Researcher: The target is Immunity protein 26, from Pseudomonadota, or possibly one domain of it: MNGARVTKNGSSRRQAPRAGDVFAIPLRARGYGFGRLLYLDGRWRLAEFFACFRKTPEFSNDILEAHRAMPVHNIVTLPIESGDWPVVARNTDVSSIDLESLKFYRGLKGARSSVELNGTSEAITEQAAANMASSMPQFPEYISDVLFEKLDELGITNAD

The starting minibinder is: MDFDNFEVDEDSVESMFEYLEYKAKDPGFNLESEIKYASKYIKKDLIEEAIKEAREIFKKYVE

Folding the sequences together gives this model.
């Protein structure tokens, strides 16, 4: 029995994020949510987030079949790189995502625009912006907070 | 390694202000604590100016 290497490979703590990576997000010390990287190019590091909550950071295909808990967000990927948000699957198929249809807001209240990946931009109302994620990369605490709130609203955080 | 190569310098400071605006809605918002947290995602050569600007923008929420 050779269990010395069974504990995993710790040498990969910093991981290069790639489209198709599914990652686990520790939430409120109660379990894990899950996201998937869809697109990485320059300032864009886009992720989708699944409406599922698990006690362990283990991948299963039914995660990919869940509804989405919130709109696609541009994110800071540092916790994925560090392993704080461990990658639990790679090379999943993201080719069905219509990236060209994604819109994000930019700017301050009263002067907001929509922004698309191709650079298209249009002035928009605050009401329109309220249904969009920001085009700015979102910090990990914000992502964690919003994801947990959405999962909790759905009644799936196992709040027992 | 700290976070000193955020993709676009202007974006990281704008991200910080969006984050602070989000946190300012919470009861018990502590501006200095949140600035400390957010500053680890700001490029080194922008941190001092970003903090100064954040203090100016958000001091109105300390009333």
């Amino acid at each position: 029995m050779n269990g010395a290497r069974v504990t995993k490979n710790g040498s990969s703590r910093r991981q290069a994020p790639r489209a198709g990576d599914v990652f686990a997000i520790p939430l409120r010390a109660r379990g894990y949510g899950f996201g998937r990287l869809l697109y990485l190019d320059g300032r864009w590091r886009l992720a989708e987030f699944f409406a599922c909550f698990r006690k362990t950071p283990e991948f299963s295909n039914d995660i990919l079949e869940a509804h989405r808990a919130m709109p696609v967000h541009n994110i800071v990927t540092l916790p994925i790189e560090s392993g704080d948000w461990p990658v639990v699957a790679r090379n999943t198929d993201v080719s069905s995502i219509d990236l060209e249809s994604l819109k994000f807001y930019r700017g301050l209240k009263g002067a907001r625009s929509s922004v698309e990946l191709n650079g298209t931009s249009e002035a928009i109302t605050e009401q329109a912006a309220a249904n969009m994620a920001s085009s700015m990369p979102q910090f990990p605490e914000y992502i964690s907070d919003v994801l947990f709130e959405k999962l909790d609203e759905l009644g799936i955080t196992n709040a027992d | 390694m700290d976070f000193d190569n955020f993709e676009v310098d202007e974006d990281s400071v704008e991200s910080m202000f969006e984050y602070l605006e989000y946190k300012a809605k919470d009861p018990g918002f502590n501006l200095e604590s949140e600035i400390k947290y957010a500053s680890k995602y700001i490029k080194k050569d922008l941190i001092e100016e970003a903090i100064k600007e954040a203090r100016e923008i958000f001091k109105k929420y300390v009333e």

Modeller: All structures here, and all changes in binding, are a computational model's predictions rather than measurements.

Researcher: The first trial is E18M, in the binder's first helix. What happens?

Modeller: Computed binding goes down. The binder's E18 hydrogen-bonds to S134 and Q138 in a target loop and rests against M136. Methionine touches S134 and M136 but makes neither bond, which probably accounts for the loss. The starting design remains the incumbent, the best so far.

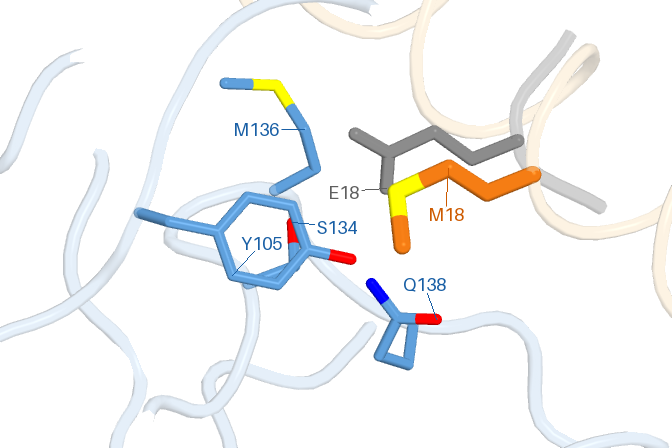
Close-up of E18M with target residues Y105, S134, M136 and Q138, showing the old side chain in gray, the new one in orange and the target's residues in blue. Only one of the repeated predictions is pictured each time, with dashes for its possible hydrogen bonds; the text counts only contacts that most of the models share.

Researcher: And E18L?

Modeller: It is also a poorer predicted binder than the incumbent. Leucine keeps only the contact with the target's M136, and the binder settles differently. Nonpolar contact seems not to make up for the hydrogen bonds.

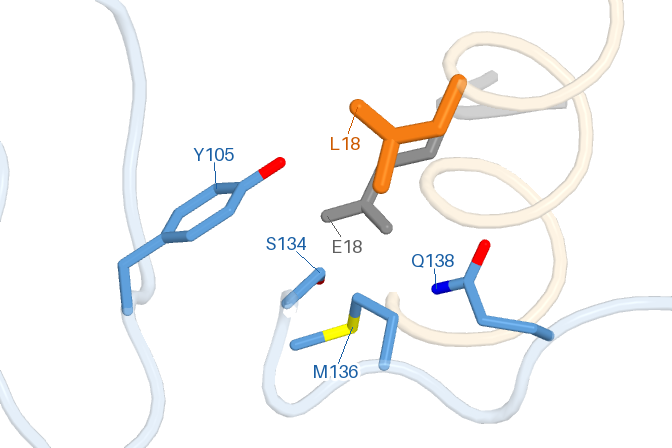
E18L with target residues Y105, S134, M136 and Q138.

Researcher: What about M16Y, in the same helix?

Modeller: That is predicted to impair binding severely. The binder's M16 lies against the target's F139, and with tyrosine the model cannot place the binder reliably. A rigid ring may not fit where flexible methionine does, but there is no dependable structure to check.

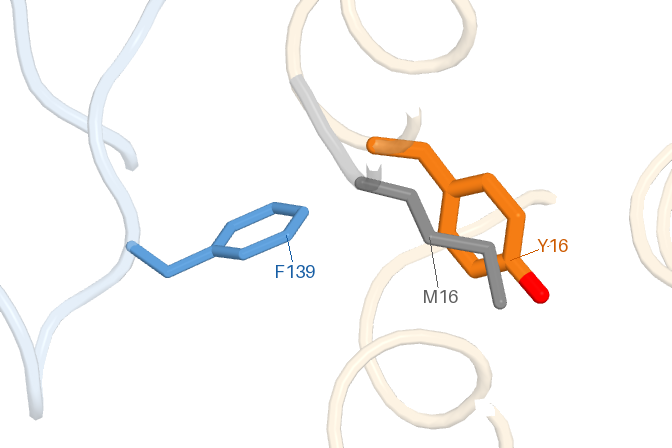
M16Y with the target's F139.

Researcher: How does E7D, in the binder's opening loop, fare together with Y22K in the first helix?

Modeller: The pair is far less likely to bind, by the model, and gives no trustworthy complex. In the incumbent, E7 touches the target's R43, while Y22 lies against Y142 and D145 on a target helix and hydrogen-bonds to D145. Lysine could in principle pair with that aspartate, but lacks the ring's broad surface. Either mutation could be responsible.

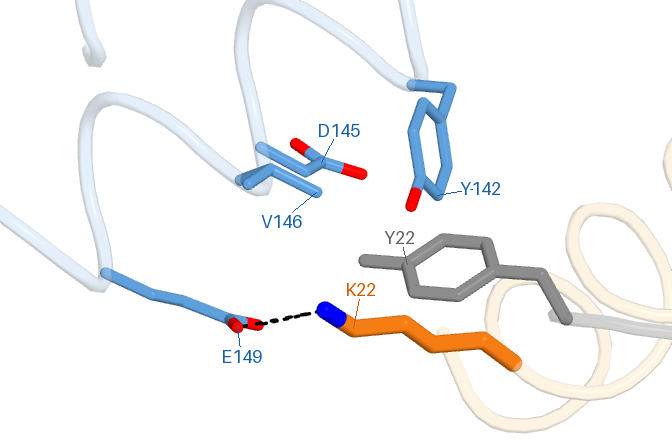
Y22K with target residues Y142, D145, V146 and E149.

Researcher: What do E10R and E18D do, both in the first helix?

Modeller: Computed binding drops sharply, and the binder's placement becomes uncertain. Its E10 has no consistent partner on the target. Aspartate at 18 keeps the charge but is one carbon shorter, so it may fall short of the target's S134 and Q138. The simultaneous charge reversal at 10 leaves the cause open.

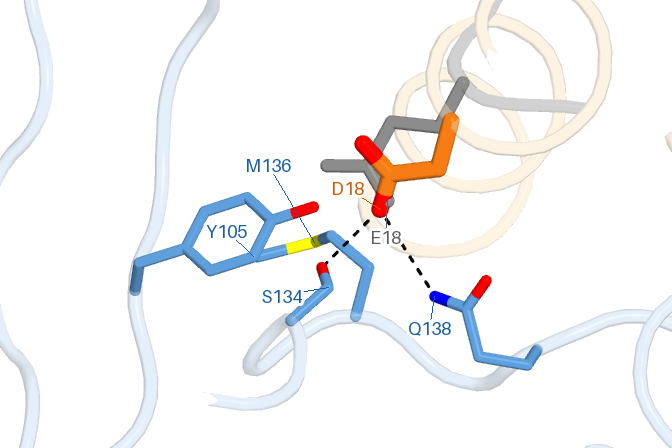
E18D with target residues Y105, S134, M136 and Q138.

Researcher: And E18T by itself?

Modeller: It is expected to reduce affinity greatly, with no reliable bound structure. Threonine can hydrogen-bond, but it is short, and its branching near the backbone suits helices poorly. It probably cannot span the gap to the target's S134 and Q138.

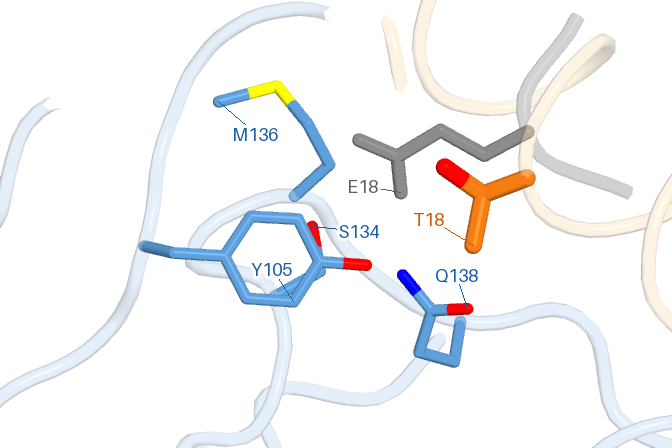
E18T with target residues Y105, S134, M136 and Q138.

Researcher: Suppose E7D is combined with E18K.

Modeller: That is a much poorer predicted binder, which the model cannot position with confidence. Lysine has length, but only donates hydrogen bonds where glutamate accepts them, a likely mismatch for the target's S134 and Q138. Shortening the binder's E7, next to the target's R43, may also contribute.

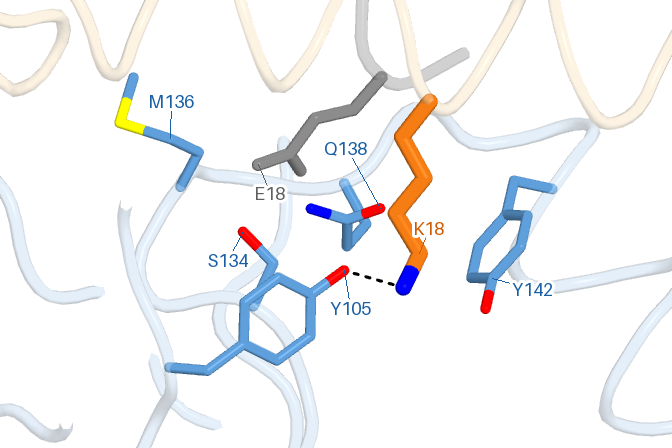
E18K with target residues Y105, S134, M136, Q138 and Y142.

Researcher: What about N5A in the opening loop, with Y19F in the first helix?

Modeller: Computed binding goes up, and this becomes the incumbent. The binder's N5 has no lasting target contact, whereas alanine grazes R45, V76 and L78. Phenylalanine at 19 gives up tyrosine's hydrogen bond to the target's E141, but stays against F139 and E141 and adds Y142 as the binder repositions. A plain ring may suit those aromatic neighbours, though neither mutation can be credited separately.

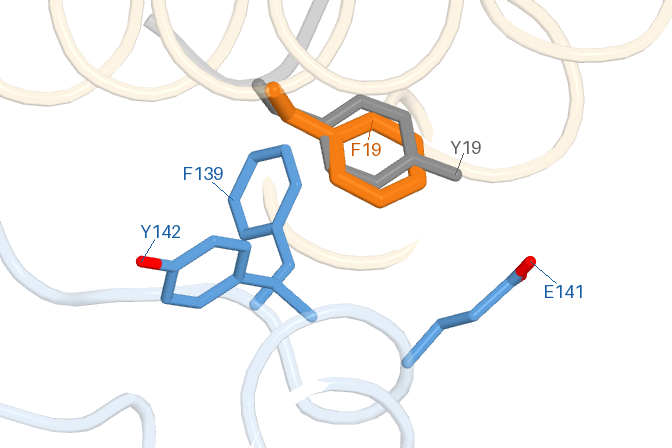
Y19F with target residues F139, E141 and Y142.

Researcher: With those two carried forward, what does E14W do in the first helix?

Modeller: Computed binding is about level, so the incumbent stays. The binder's E14 forms a salt bridge with R106 on a target strand and touches M136. Tryptophan loses the bridge, keeps M136 and reaches L108. The added nonpolar contact plausibly offsets the lost charge pair.

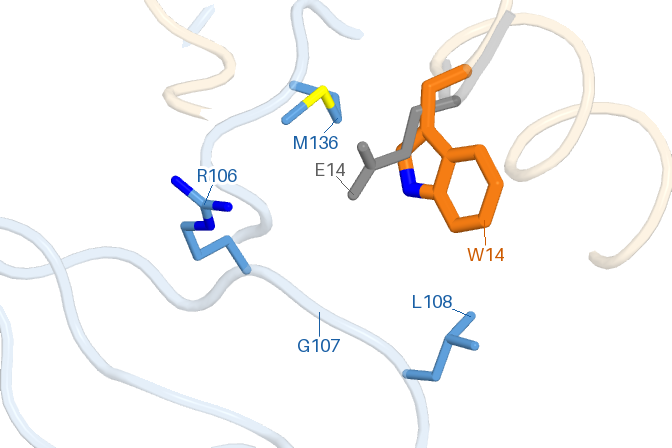
E14W with target residues R106, G107, L108 and M136.

Researcher: And K23E in the first helix, with Y37F in the second?

Modeller: Together they are predicted to impair binding badly, leaving no credible complex. The binder's K23 makes a salt bridge with the target's E141, so glutamate would turn attraction into repulsion. Y37 lies against the target's F139 and E141 and hydrogen-bonds to the E141 backbone, which phenylalanine's ring cannot do. Both mutations remove a polar link to the same residue, and either could matter.

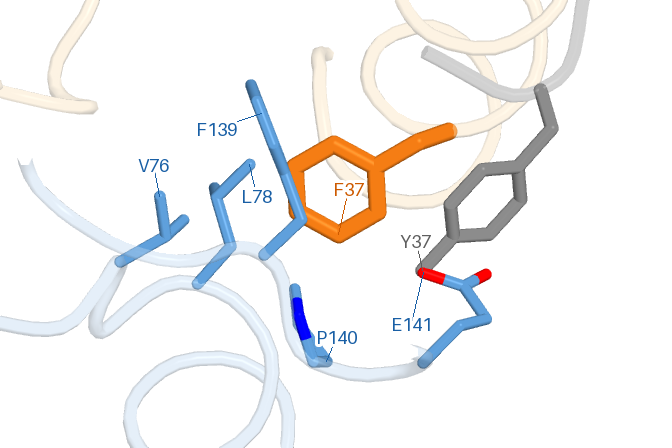
Y37F with target residues V76, L78, F139, P140 and E141.

Researcher: What if Y37F comes with E18Y?

Modeller: Computed binding falls steeply, and the binder sits differently. Tyrosine at 18 touches the target's Y105, S134 and M136 and hydrogen-bonds to the G107 backbone, but the bonds to S134 and Q138 are gone. F37 retains only contact with E141, and the binder's K23 loses its bridge to that residue. New links form, from the binder's Y22 to E149 and from its K40 and Y41 to E141, yet they apparently do not compensate. The blame cannot be divided between the mutations.

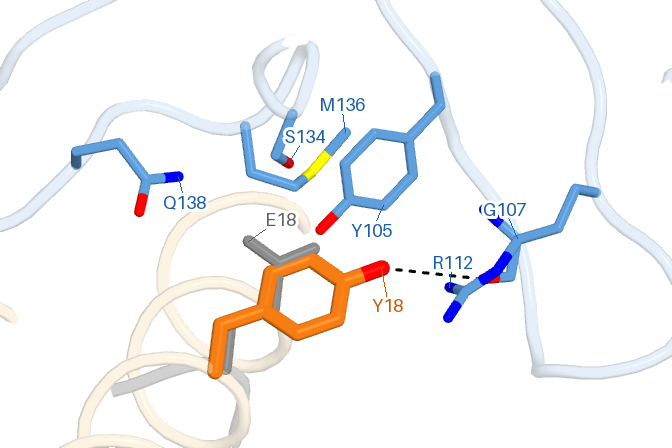
E18Y with target residues Y105, G107, R112, S134, M136 and Q138.

Researcher: How about A5S with K23R?

Modeller: The model finds that design much less likely to bind. Serine at 5 still brushes the target's R45 but leaves the nonpolar V76 and L78. Arginine at 23 keeps the positive charge, yet loses the bridge to E141 and only skims D145. The binder's Y37 also loses its F139 contact and its bond to the E141 backbone. Charge alone may not suffice at 23, although the serine could share the blame.

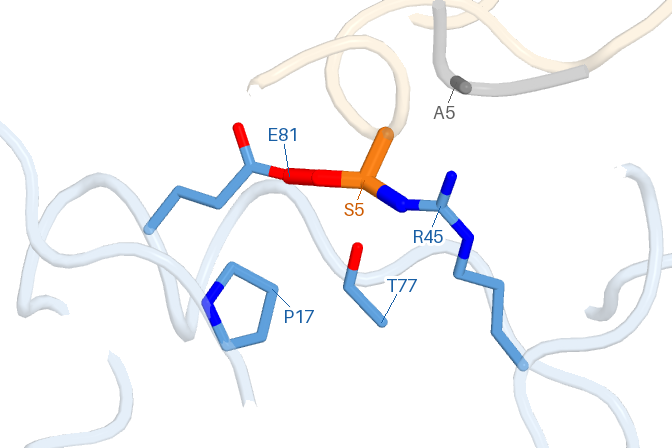
A5S with target residues P17, R45, T77 and E81, with the old binder overlaid on the new pose.

Researcher: What does A38S do, in the second helix?

Modeller: Predicted binding is essentially unchanged, and the mutation is not kept. Serine touches the target's F139 as alanine does, though the binder's placement alters. This position seems to tolerate a hydroxyl without profiting from it.

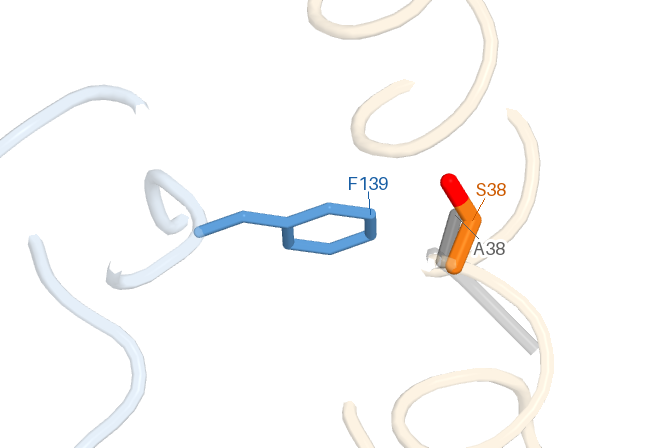
A38S with the target's F139.

Researcher: And Y22A?

Modeller: A large drop in affinity is expected, and no convincing complex emerges. Alanine removes both the ring lying against the target's Y142 and D145 and the hydroxyl bonded to D145. This lone mutation suggests that the tyrosine is an anchor, consistent with the earlier loss when Y22K accompanied E7D.

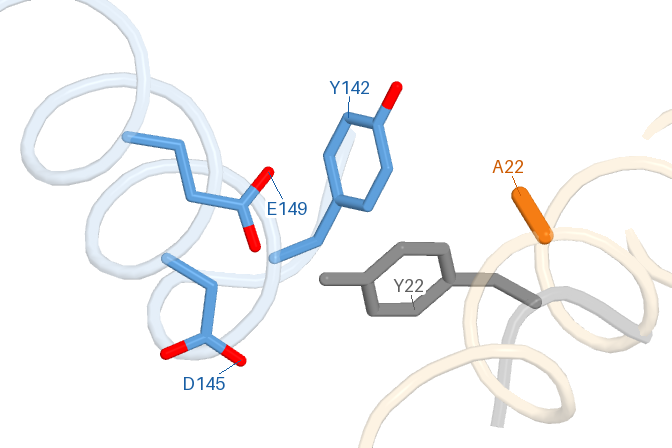
Y22A with target residues Y142, D145 and E149.

Researcher: What about D26K, in the loop after the first helix?

Modeller: It is predicted to improve binding and joins the incumbent. The binder's D26 has no regular target contact, but lysine forms a salt bridge with E149. Nearby, the binder's Y22 gains contact with V146 and switches its hydrogen bond from D145 to E149. Replacing a negative charge with a long, positive side chain beside this acidic target helix probably explains the gain.

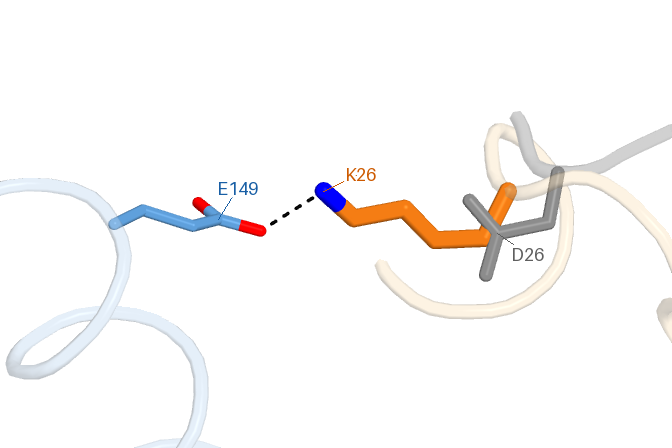
D26K with the target's E149.

Researcher: On that background, what does E18N do?

Modeller: Computed binding goes down. Asparagine keeps the hydrogen bond to the target's S134 but loses Q138 and M136. Elsewhere, the binder's V8 gains contact with P137, and its E14 lies against R106 and bonds to the G107 backbone, while its F6 leaves F139 and its E7 leaves G42 and R43. A shorter, neutral side chain appears to do only part of glutamate's job.

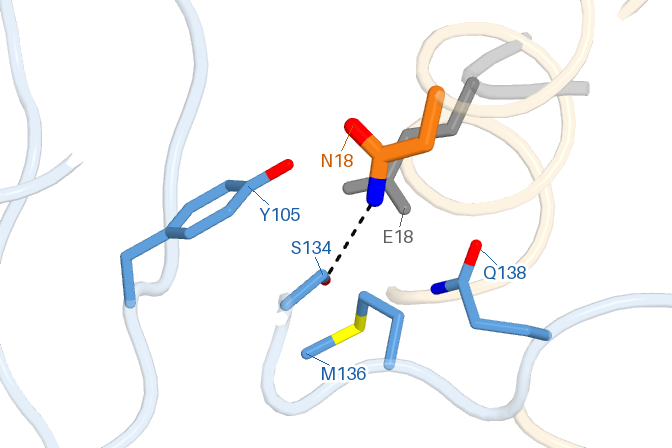
E18N with target residues Y105, S134, M136 and Q138.

Researcher: And E14D together with F19M?

Modeller: That pair is a far poorer predicted binder, with no dependable placement. Aspartate might not reach the target's R106, though the tryptophan trial suggests that bridge is replaceable. Methionine removes the flat ring lying against the target's F139, E141 and Y142. Losing that ring is a plausible cause, but neither mutation is tested alone.

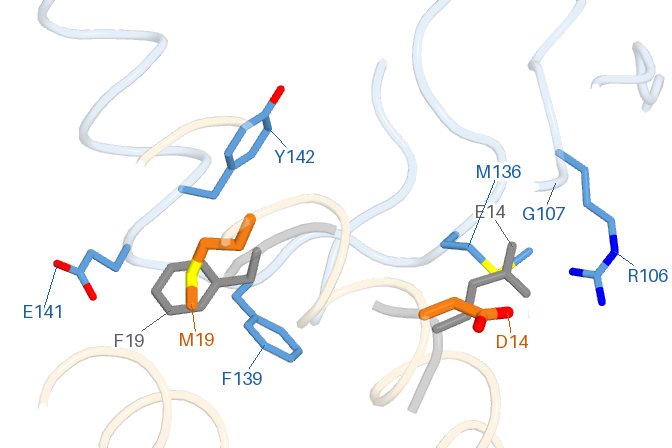
F19M and E14D with target residues R106, G107, M136, F139, E141 and Y142.

Researcher: What happens with F3L in the opening loop and Y41F in the second helix?

Modeller: Computed binding hardly moves, and the incumbent stands. Leucine at 3 loses phenylalanine's contact with the target's K8. Phenylalanine at 41 meets the same nonpolar target patch as tyrosine: V76, L78, F139 and P140. That suggests the ring matters more than the hydroxyl here.

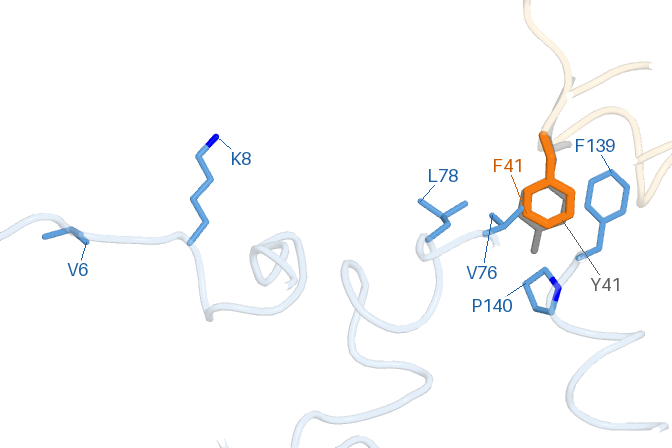
Y41F with target residues V6, K8, V76, L78, F139 and P140.

Researcher: How about V8P in the opening loop, with A38M?

Modeller: They are expected to enhance affinity, and both are kept. Proline at 8 gives up valine's faint contact with the target's R43, while methionine at 38 touches F139 as alanine does. The opening loop rearranges: the binder's F3 gains the target's A16 and P17, and its D4 forms a salt bridge with R45, while its A5 leaves L78 and its F6 leaves P137 and F139. Proline may stiffen the loop and methionine may cover F139 more fully, but their contributions cannot be separated.

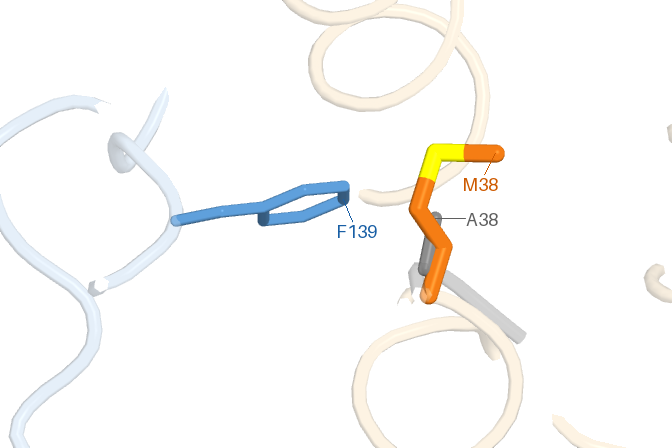
A38M with the target's F139.

Researcher: Which design comes out best overall?

Modeller: That one, carrying N5A, V8P, Y19F, D26K and A38M. It is a far better predicted binder than the start, and the model is confident of its interface: MDFDAFEPDEDSVESMFEFLEYKAKKPGFNLESEIKYMSKYIKKDLIEEAIKEAREIFKKYVE

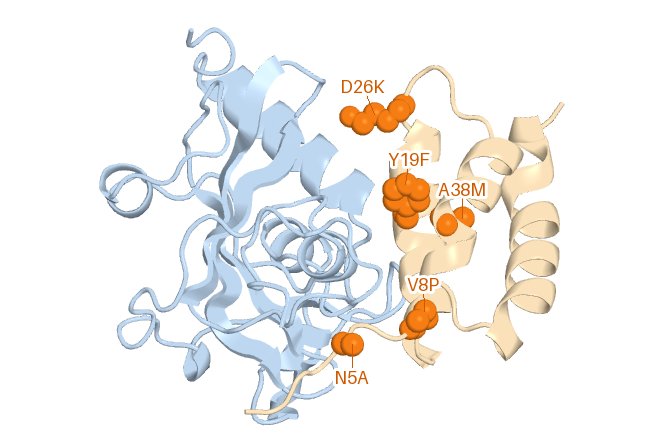
The whole final complex, with the target in pale blue, the binder in pale orange and the side chains that differ from the start as orange spheres.

Researcher: So what does this target want from a binder?

Modeller: The predictions favor nonpolar cover around the target's F139, supplied by the binder's M16, F19, Y37, M38 and Y41, with S15 hydrogen-bonding to the neighbouring P137 backbone. Position 38 accepts several side chains, and either tyrosine or phenylalanine appears to serve at 41.

Beside that patch, they favor glutamate at binder position 18, bonded to the target's S134 and Q138. Every replacement tried there, alone or paired, lowers computed binding. Along the target's acidic helix, they favor tyrosine at 22, lysine at 23 facing E141 and D145, lysine at 26 facing E149, and Y37's hydroxyl on the E141 backbone.

The target's arginines are met by acids: the binder's D4 pairs with R45, D11 with R43 and E14 with R106, although tryptophan does about as well at 14. The opening loop of the best design has alanine at 5 and proline at 8, with F3 beside the target's P17 and F6 against V76 and L78.

The predictions argue against replacing E18, stripping the ring from 22 or putting tyrosine at 16. Less certainly, since the evidence comes from paired mutations, they also disfavor losing the ring at 19, the lysine at 23 or the hydroxyl at 37.